# Mutating a nanobody against an Aspergillus YCII-related protein

The target is a YCII-related domain-containing protein from Aspergillus.

Target sequence: MSFYRLSRGVPTLPLAKASLPRGVASPRHVGKRSMATANSKKKEFLCILPDKPDALNLRKQVRPAHLEDIKPLVASGRVVAGGAMVERHPEEGEGVPFKGSMMIYTGESIEDVRETLMKDIYAKSGVWDLEKAQIIPFISAIREQLSKR

Starting nanobody (VHH): QVQLVESGGGSVQAGGSLRLSCAASGSTSSINIMGWFRQAPGKEREGVAALRTSDGRTYYADSVKGRFTVSLDNAKNTVYLQMNSLKPEDTALYYCAATSLKYVLSNDPLDYDYWGQGTQVTVSA

Co-folded model of the target and the binder:
């Protein structure tokens, strides 16, 4: 639901000669920009991020670093869901057969989200096959945790 | 932030028994699975047994099934490996390991986040 969209059609204050205060225009600019970024431009994007074919051991080696790097993104609302894709649900006694990640990022555009995901250790170290990545505008309807039974 | 300390290793004759302990400390609420691995000289580290902390479900490698038992004392954050009917091929450095992974009792060392220093078990013929 989008309720307020503050229009930017701002009138530029006319500059009267020497006395026109510059600060009028602004904005105290810094504050406004921060608020606008936080409040008005979040959209969700479903990202399907396959791993490269030989990346399984590398993914497992860097996974602890990935989990630490994700924490600030979760805290800031830039990641709102995430998990691993697997070749199959492993049987007990098997290693986990990771094949990729599913992530729901927030951002202003597909390009903004791509820039964010490219900073992930999985992207930088070559775990994710970025040529096969899908970034899909997404509207969440239901999101619940699996119940323990 | 999790520390694992093994104890209970030693030398024993074939047919004998040993009990290993692994005490966990630190941020232990994030641990979902604890396991035992072993490594003999010149061999790769292999999974021996694992236990899921939430419900006590266990897994055993075929080579130790029926002889080894893994158990958990939640109050002490300690997992045990009772090893009975020991054989010379059980001789190895035994490691305790823990992971935040949920769901599967993995035998892959790369799925485990925390490791102890190891305790030696030697079984003589």

The target site includes a helical stretch from Asn57 to Leu67, a loop from His89 to Phe98, and Arg149. Numbering is sequential along each chain, with no antibody scheme. All structures and binding outcomes here are computational estimates, and none has been measured.

Each round makes one mutation in the working design, the best binder so far.

## CDR3 at the target's helical stretch

Problem 1. What follows from Leu110Asp in the binder's CDR3?

Solution. The mutation is computed to be unfavorable. Leu110 rests against target Asn57 and Lys60, whereas the aspartate variant cannot be placed reliably. An acid might seem a good partner for lysine, but lysine also has a long nonpolar stem, which leucine probably covers better.

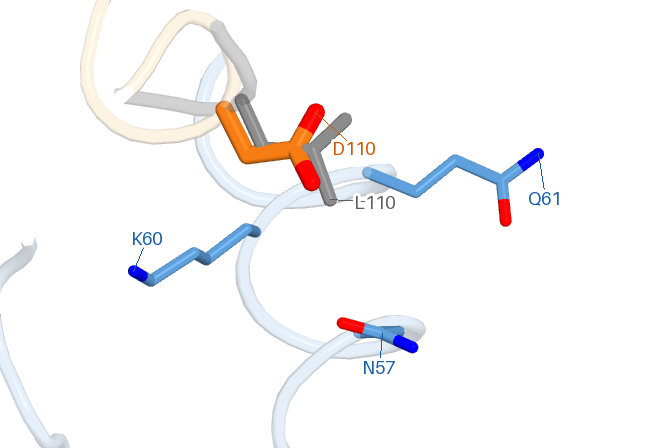
Leu110Asp near target Asn57, Lys60 and Gln61, with the old side chain gray, the new one orange and target residues blue. The close-ups each come from a single predicted structure, whose polar contacts are dashed; a bond that most other predictions lack is treated as absent in the text.

Problem 2. How does a longer acid, Leu110Glu, fare?

Solution. It is predicted to be severely damaging. Again, no dependable binding arrangement emerges to replace the one with leucine against target Asn57 and Lys60. Both acids fall short, which suggests that the trouble is charge more than reach. Leu110 stays.

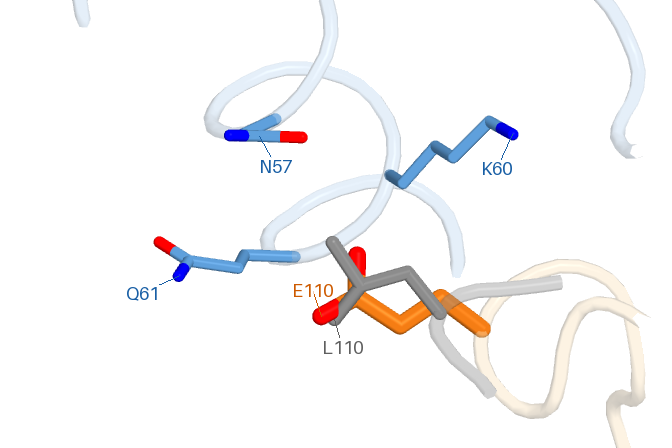
Leu110Glu near target Asn57, Lys60 and Gln61.

Problem 3. What does Asp113Phe do near the end of CDR3?

Solution. It is favored by the calculation and enters the working design. Aspartate's salt bridge to target Arg63 gives way to a ring lying against target Pro64 and Leu67. Binder Leu101 also moves its contact from target Arg63 to Val96. Covering the nonpolar patch appears to be worth more than the lost charge pair.

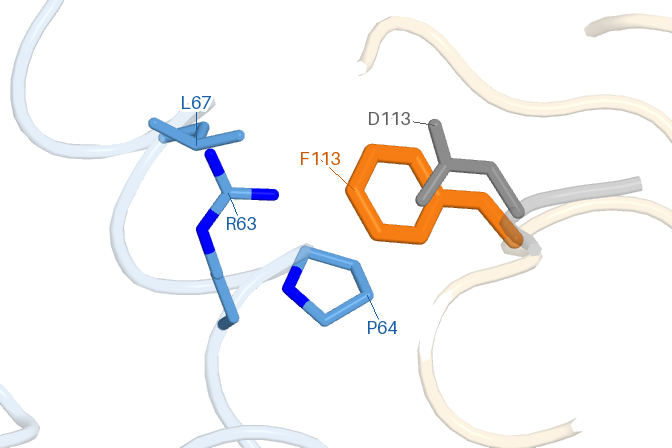
Asp113Phe with target Arg63, Pro64 and Leu67.

## CDR3 and CDR2 along the target's acidic loop

Problem 4. How does the design respond to Asn107Lys in CDR3?

Solution. The variant is expected to be a much weaker binder. Asn107 hydrogen-bonds to the backbone of target Gly93 and Gly95 and lies against Gly93 and Glu94. Lysine keeps only a contact with Gly93. Although the loop is acidic, a positive charge apparently cannot replace a short amide that fits its backbone.

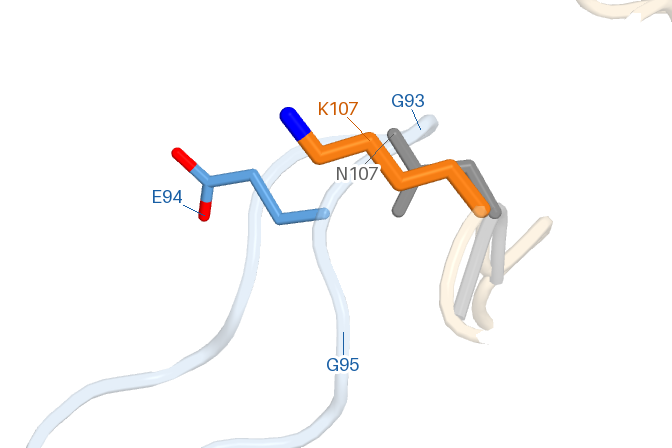
Asn107Lys with target Gly93, Glu94 and Gly95.

Problem 5. What comes of exchanging isomers in CDR3 with Leu105Ile?

Solution. The exchange is predicted to be highly advantageous and is carried forward. Isoleucine preserves leucine's contact with target Glu92 and its backbone-to-backbone hydrogen bond with Gly93. Its backbone adds a hydrogen bond to Glu92, and binder Arg57 gains packing against that glutamate. Branching close to the main chain may hold CDR3 in a shape that suits the loop.

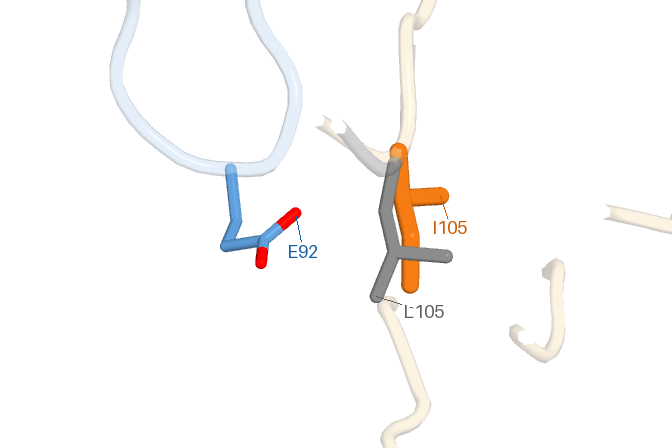
Leu105Ile beside target Glu92.

Problem 6. What is the effect of Ile105Asp at the same position?

Solution. It is strongly disfavored by the calculation, so Ile105 remains. Isoleucine engages target Glu92 and Gly93, but the aspartate variant has no trustworthy placement. Plausibly, it both removes nonpolar bulk and repels the loop's glutamates.

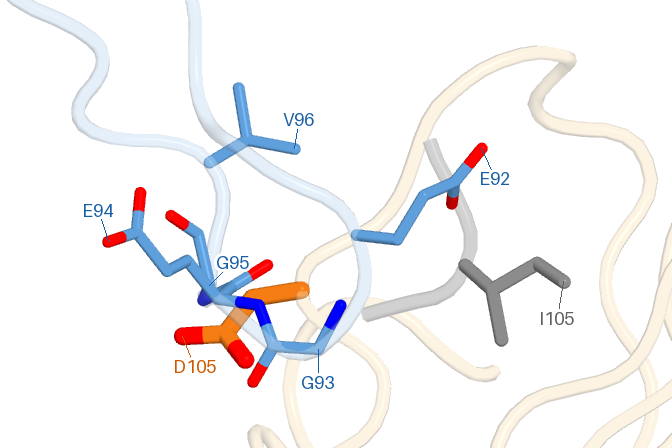
Ile105Asp laid onto the earlier design's pose, with target Glu92 through Val96.

Problem 7. What happens when Tyr59Phe removes a hydroxyl from CDR2?

Solution. The mutation is predicted to be tolerated, with no clear gain, and Tyr59 is retained. Either ring sits against target Glu92 and Gly93, so the hydroxyl seems to contribute little.

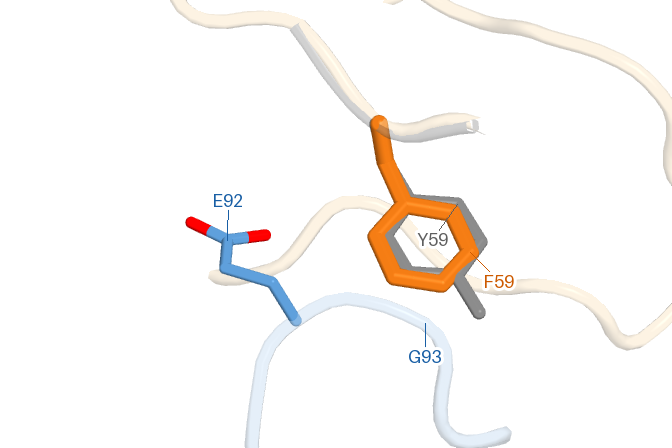
Tyr59Phe with target Glu92 and Gly93.

Problem 8. What if Tyr59Gly removes the whole side chain?

Solution. This is computed to be unfavorable. Glycine keeps neither of tyrosine's contacts with target Glu92 and Gly93. The binder shifts, and its Ile105 no longer packs against target Glu92. Some bulk at position 59 probably helps seat the loop.

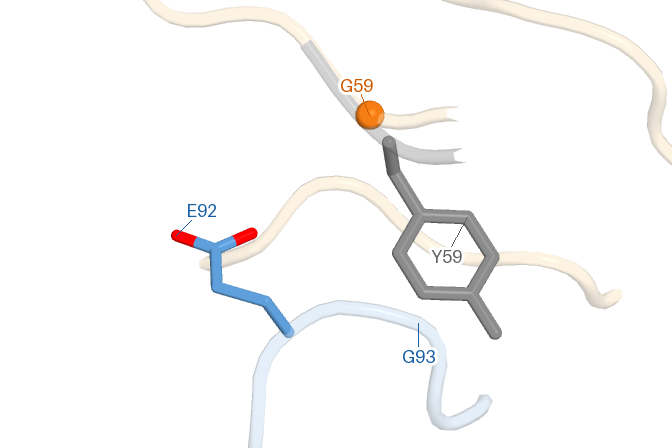
Tyr59Gly with target Glu92 and Gly93.

## CDR3 where the target's helix and loop meet

Problem 9. How does Asp111Asn, from acid to amide, affect the design?

Solution. The result is expected to be a far weaker binder. Asp111 nestles against target Lys60 and Val96, forming a salt bridge with the lysine and a hydrogen bond to the valine's backbone. With asparagine, the complex is too uncertain to interpret. Since the two side chains are similar in size, the charge is likely important.

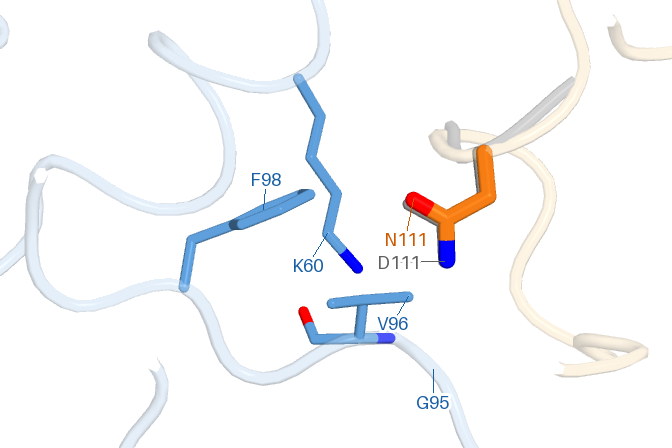
Asp111Asn laid onto the earlier design's pose, with target Lys60, Gly95, Val96 and Phe98.

Problem 10. What about the longer amide, Asp111Gln?

Solution. It is computed to be very unfavorable, and Asp111 is kept. This variant also lacks a reliable placement. Extra length does not appear to make up for the carboxylate that links target Lys60 and Val96.

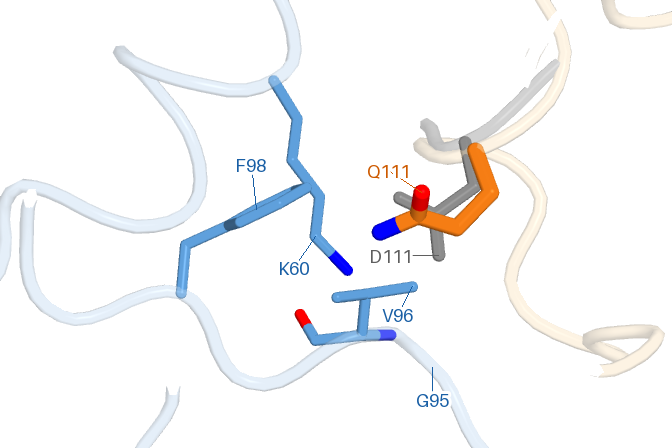
Asp111Gln laid onto the earlier design's pose, with target Lys60, Gly95, Val96 and Phe98.

Problem 11. What does Leu101Glu do earlier in CDR3?

Solution. It is computed to be favorable and joins the working design. Leucine touches target Val96, while glutamate, with the binder repositioned, lies along target Arg63 and forms a salt bridge to it. That arginine lost its acidic partner in round 3, and supplying another probably explains the gain.

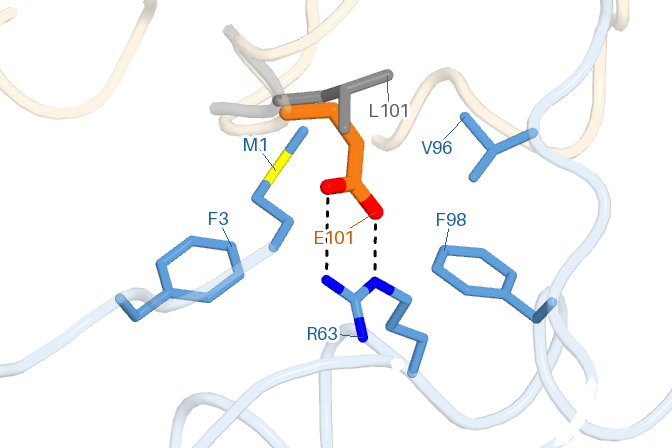
Leu101Glu with nearby target residues, including Arg63, Val96 and Phe98.

Problem 12. How does the neighboring mutation Lys102Val fare?

Solution. It is predicted to be highly damaging. Lys102 has no consistent target contact, whereas valine reaches target Val96. The binder moves, and its Phe113 also gains a contact with target Arg63. These added contacts do not explain the decline.

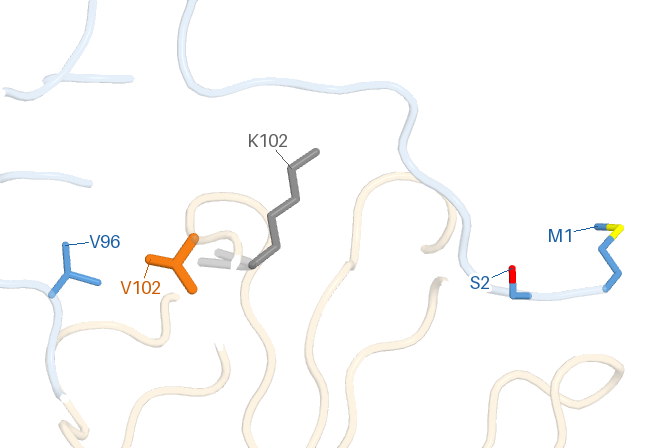
Lys102Val with target Met1, Ser2 and Val96.

## The loop and helical flanks of the site

Problem 13. Back in CDR2, what follows from Tyr59Met?

Solution. The calculation finds it roughly neutral, so tyrosine stays. Methionine touches target Glu92 but not Gly93. As the binder shifts, its Asn107 gains a backbone-to-backbone hydrogen bond with target Gly93, and its Ile105 loses packing against target Glu92. Together with rounds 7 and 8, this suggests that position 59 needs bulk but not necessarily a ring.

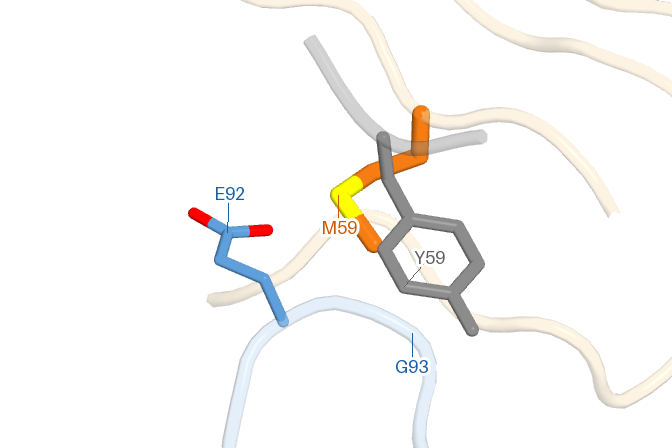
Tyr59Met with target Glu92 and Gly93.

Problem 14. What is the effect of Phe113Gln in CDR3?

Solution. It is disfavored by the calculation. Phenylalanine covers target Pro64 and Leu67, but glutamine finds no lasting partner. The binder moves, and its Glu101 loses packing against target Arg63. Both polar residues seen at position 113 trail phenylalanine, consistent with this patch preferring a nonpolar cover.

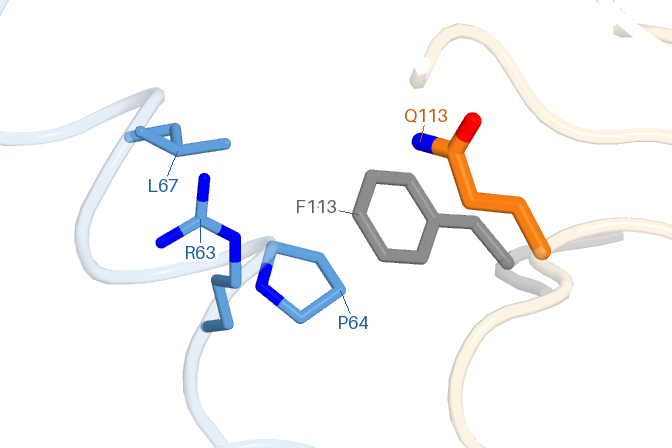
Phe113Gln with target Arg63, Pro64 and Leu67.

Problem 15. How does the design respond to Tyr103Asp in CDR3?

Solution. The variant is expected to be a weaker binder. Tyr103 hydrogen-bonds to target His89 and fits against His89, Pro90 and Arg149, while aspartate only grazes target Glu92. The binder shifts, and its Ile105 stops packing against that glutamate. The small acid presumably cannot span the surface that the ring covers.

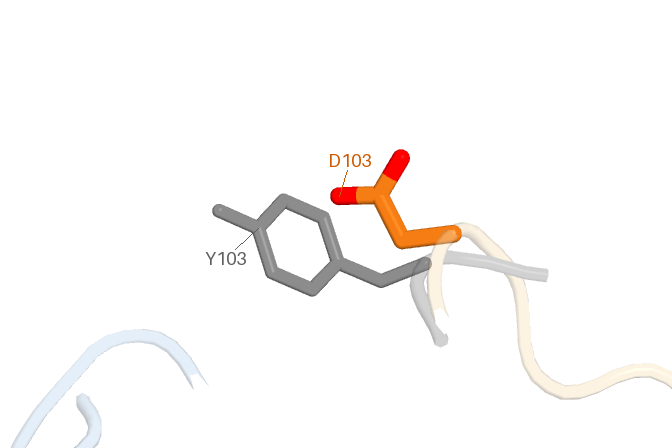
Tyr103Asp with the old binder laid onto the new pose and no target residue close enough to draw.

Problem 16. What comes of Arg52Lys in CDR2?

Solution. It is predicted to be tolerated, but offers no advantage, and Arg52 remains. Both side chains form a salt bridge with target Glu92, so either positive group seems adequate. Binder Ile105 loses its packing against Glu92 here too, suggesting that this loss alone costs little.

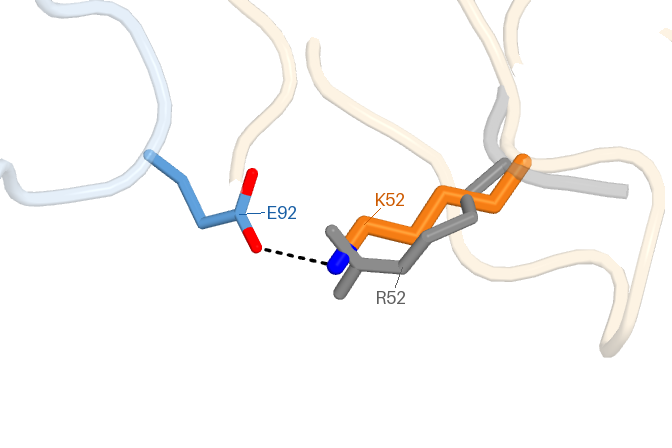
Arg52Lys beside target Glu92.

## CDR3 around target Val96

Problem 17. What does Lys102Leu do?

Solution. It is strongly disfavored by the calculation. Unlike lysine, leucine contacts target Val96, but the binder shifts and its Glu101 loses both packing and the salt bridge with target Arg63. Valine fares poorly without those losses, so they are unlikely to be the whole explanation. Lysine may help indirectly, through its charge or the shape of CDR3.

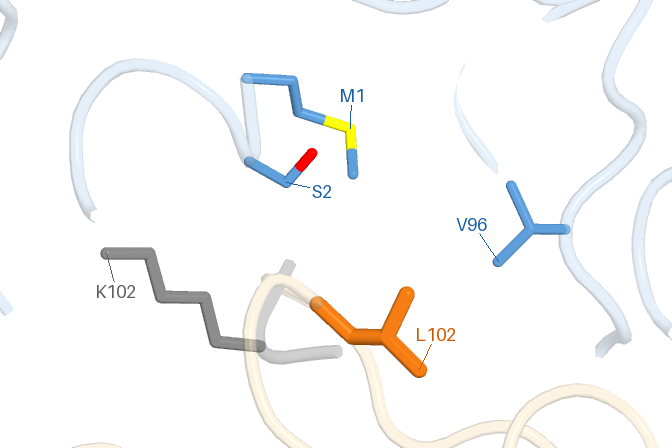
Lys102Leu with target Met1, Ser2 and Val96.

Problem 18. How does Asp111Gln fare now that the working design carries Glu101?

Solution. It is again predicted to be severely damaging and is not adopted. This time the contacts can be read: glutamine touches target Lys60, Gly95 and Val96 and keeps the hydrogen bond to the Val96 backbone. However, the salt bridge to Lys60 becomes an ordinary hydrogen bond, the binder shifts, and its Asn107 loses the bond to target Gly95. All three rounds at position 111 point to a need for the negative charge.

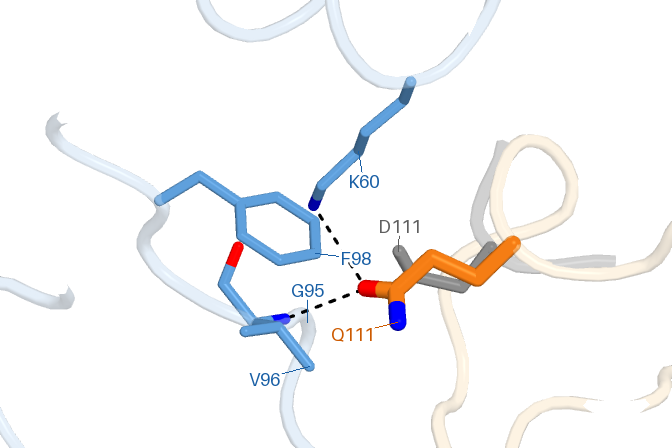
Asp111Gln with target Lys60, Gly95, Val96 and Phe98.

## The whole interface

The best design carries Leu101Glu/Leu105Ile/Asp113Phe. It is expected to be a much stronger binder than the starting nanobody, and its interface is predicted with confidence.

Final sequence: QVQLVESGGGSVQAGGSLRLSCAASGSTSSINIMGWFRQAPGKEREGVAALRTSDGRTYYADSVKGRFTVSLDNAKNTVYLQMNSLKPEDTALYYCAATSEKYVISNDPLDYFYWGQGTQVTVSA

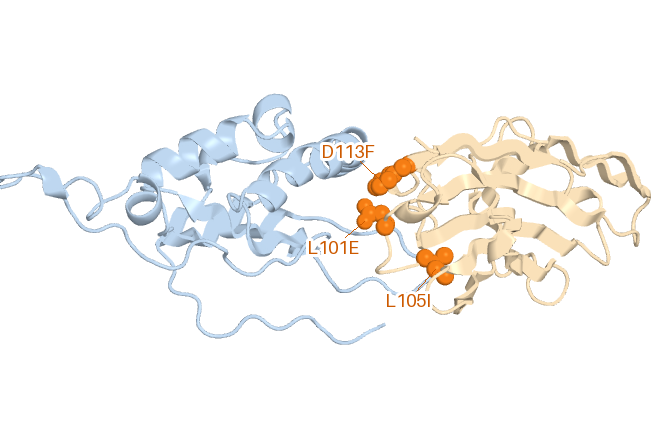
The final complex, with the target pale blue, the binder pale orange and side chains that differ from the start as orange spheres.

Along the target's helical stretch, the predictions favor a mix of acids and nonpolar side chains. Binder Asp111 and Glu101 pair with target Lys60 and Arg63, respectively. Binder Leu110 covers target Asn57 and Lys60, and binder Phe113 covers target Pro64 and Leu67.

Along the target's loop, they favor a close fit to the backbone from binder Ile105 and Asn107, with binder Tyr103 against target His89 and Pro90. Facing target Glu92, binder position 52 accepts arginine or lysine, and position 59 accepts tyrosine, phenylalanine or methionine.

In the binder, the predictions argue against acids at 103, 105 and 110, amides at 111, polar residues at 113, lysine at 107 and glycine at 59. They also favor keeping Lys102 over a nonpolar replacement, even though it has no regular partner on the target.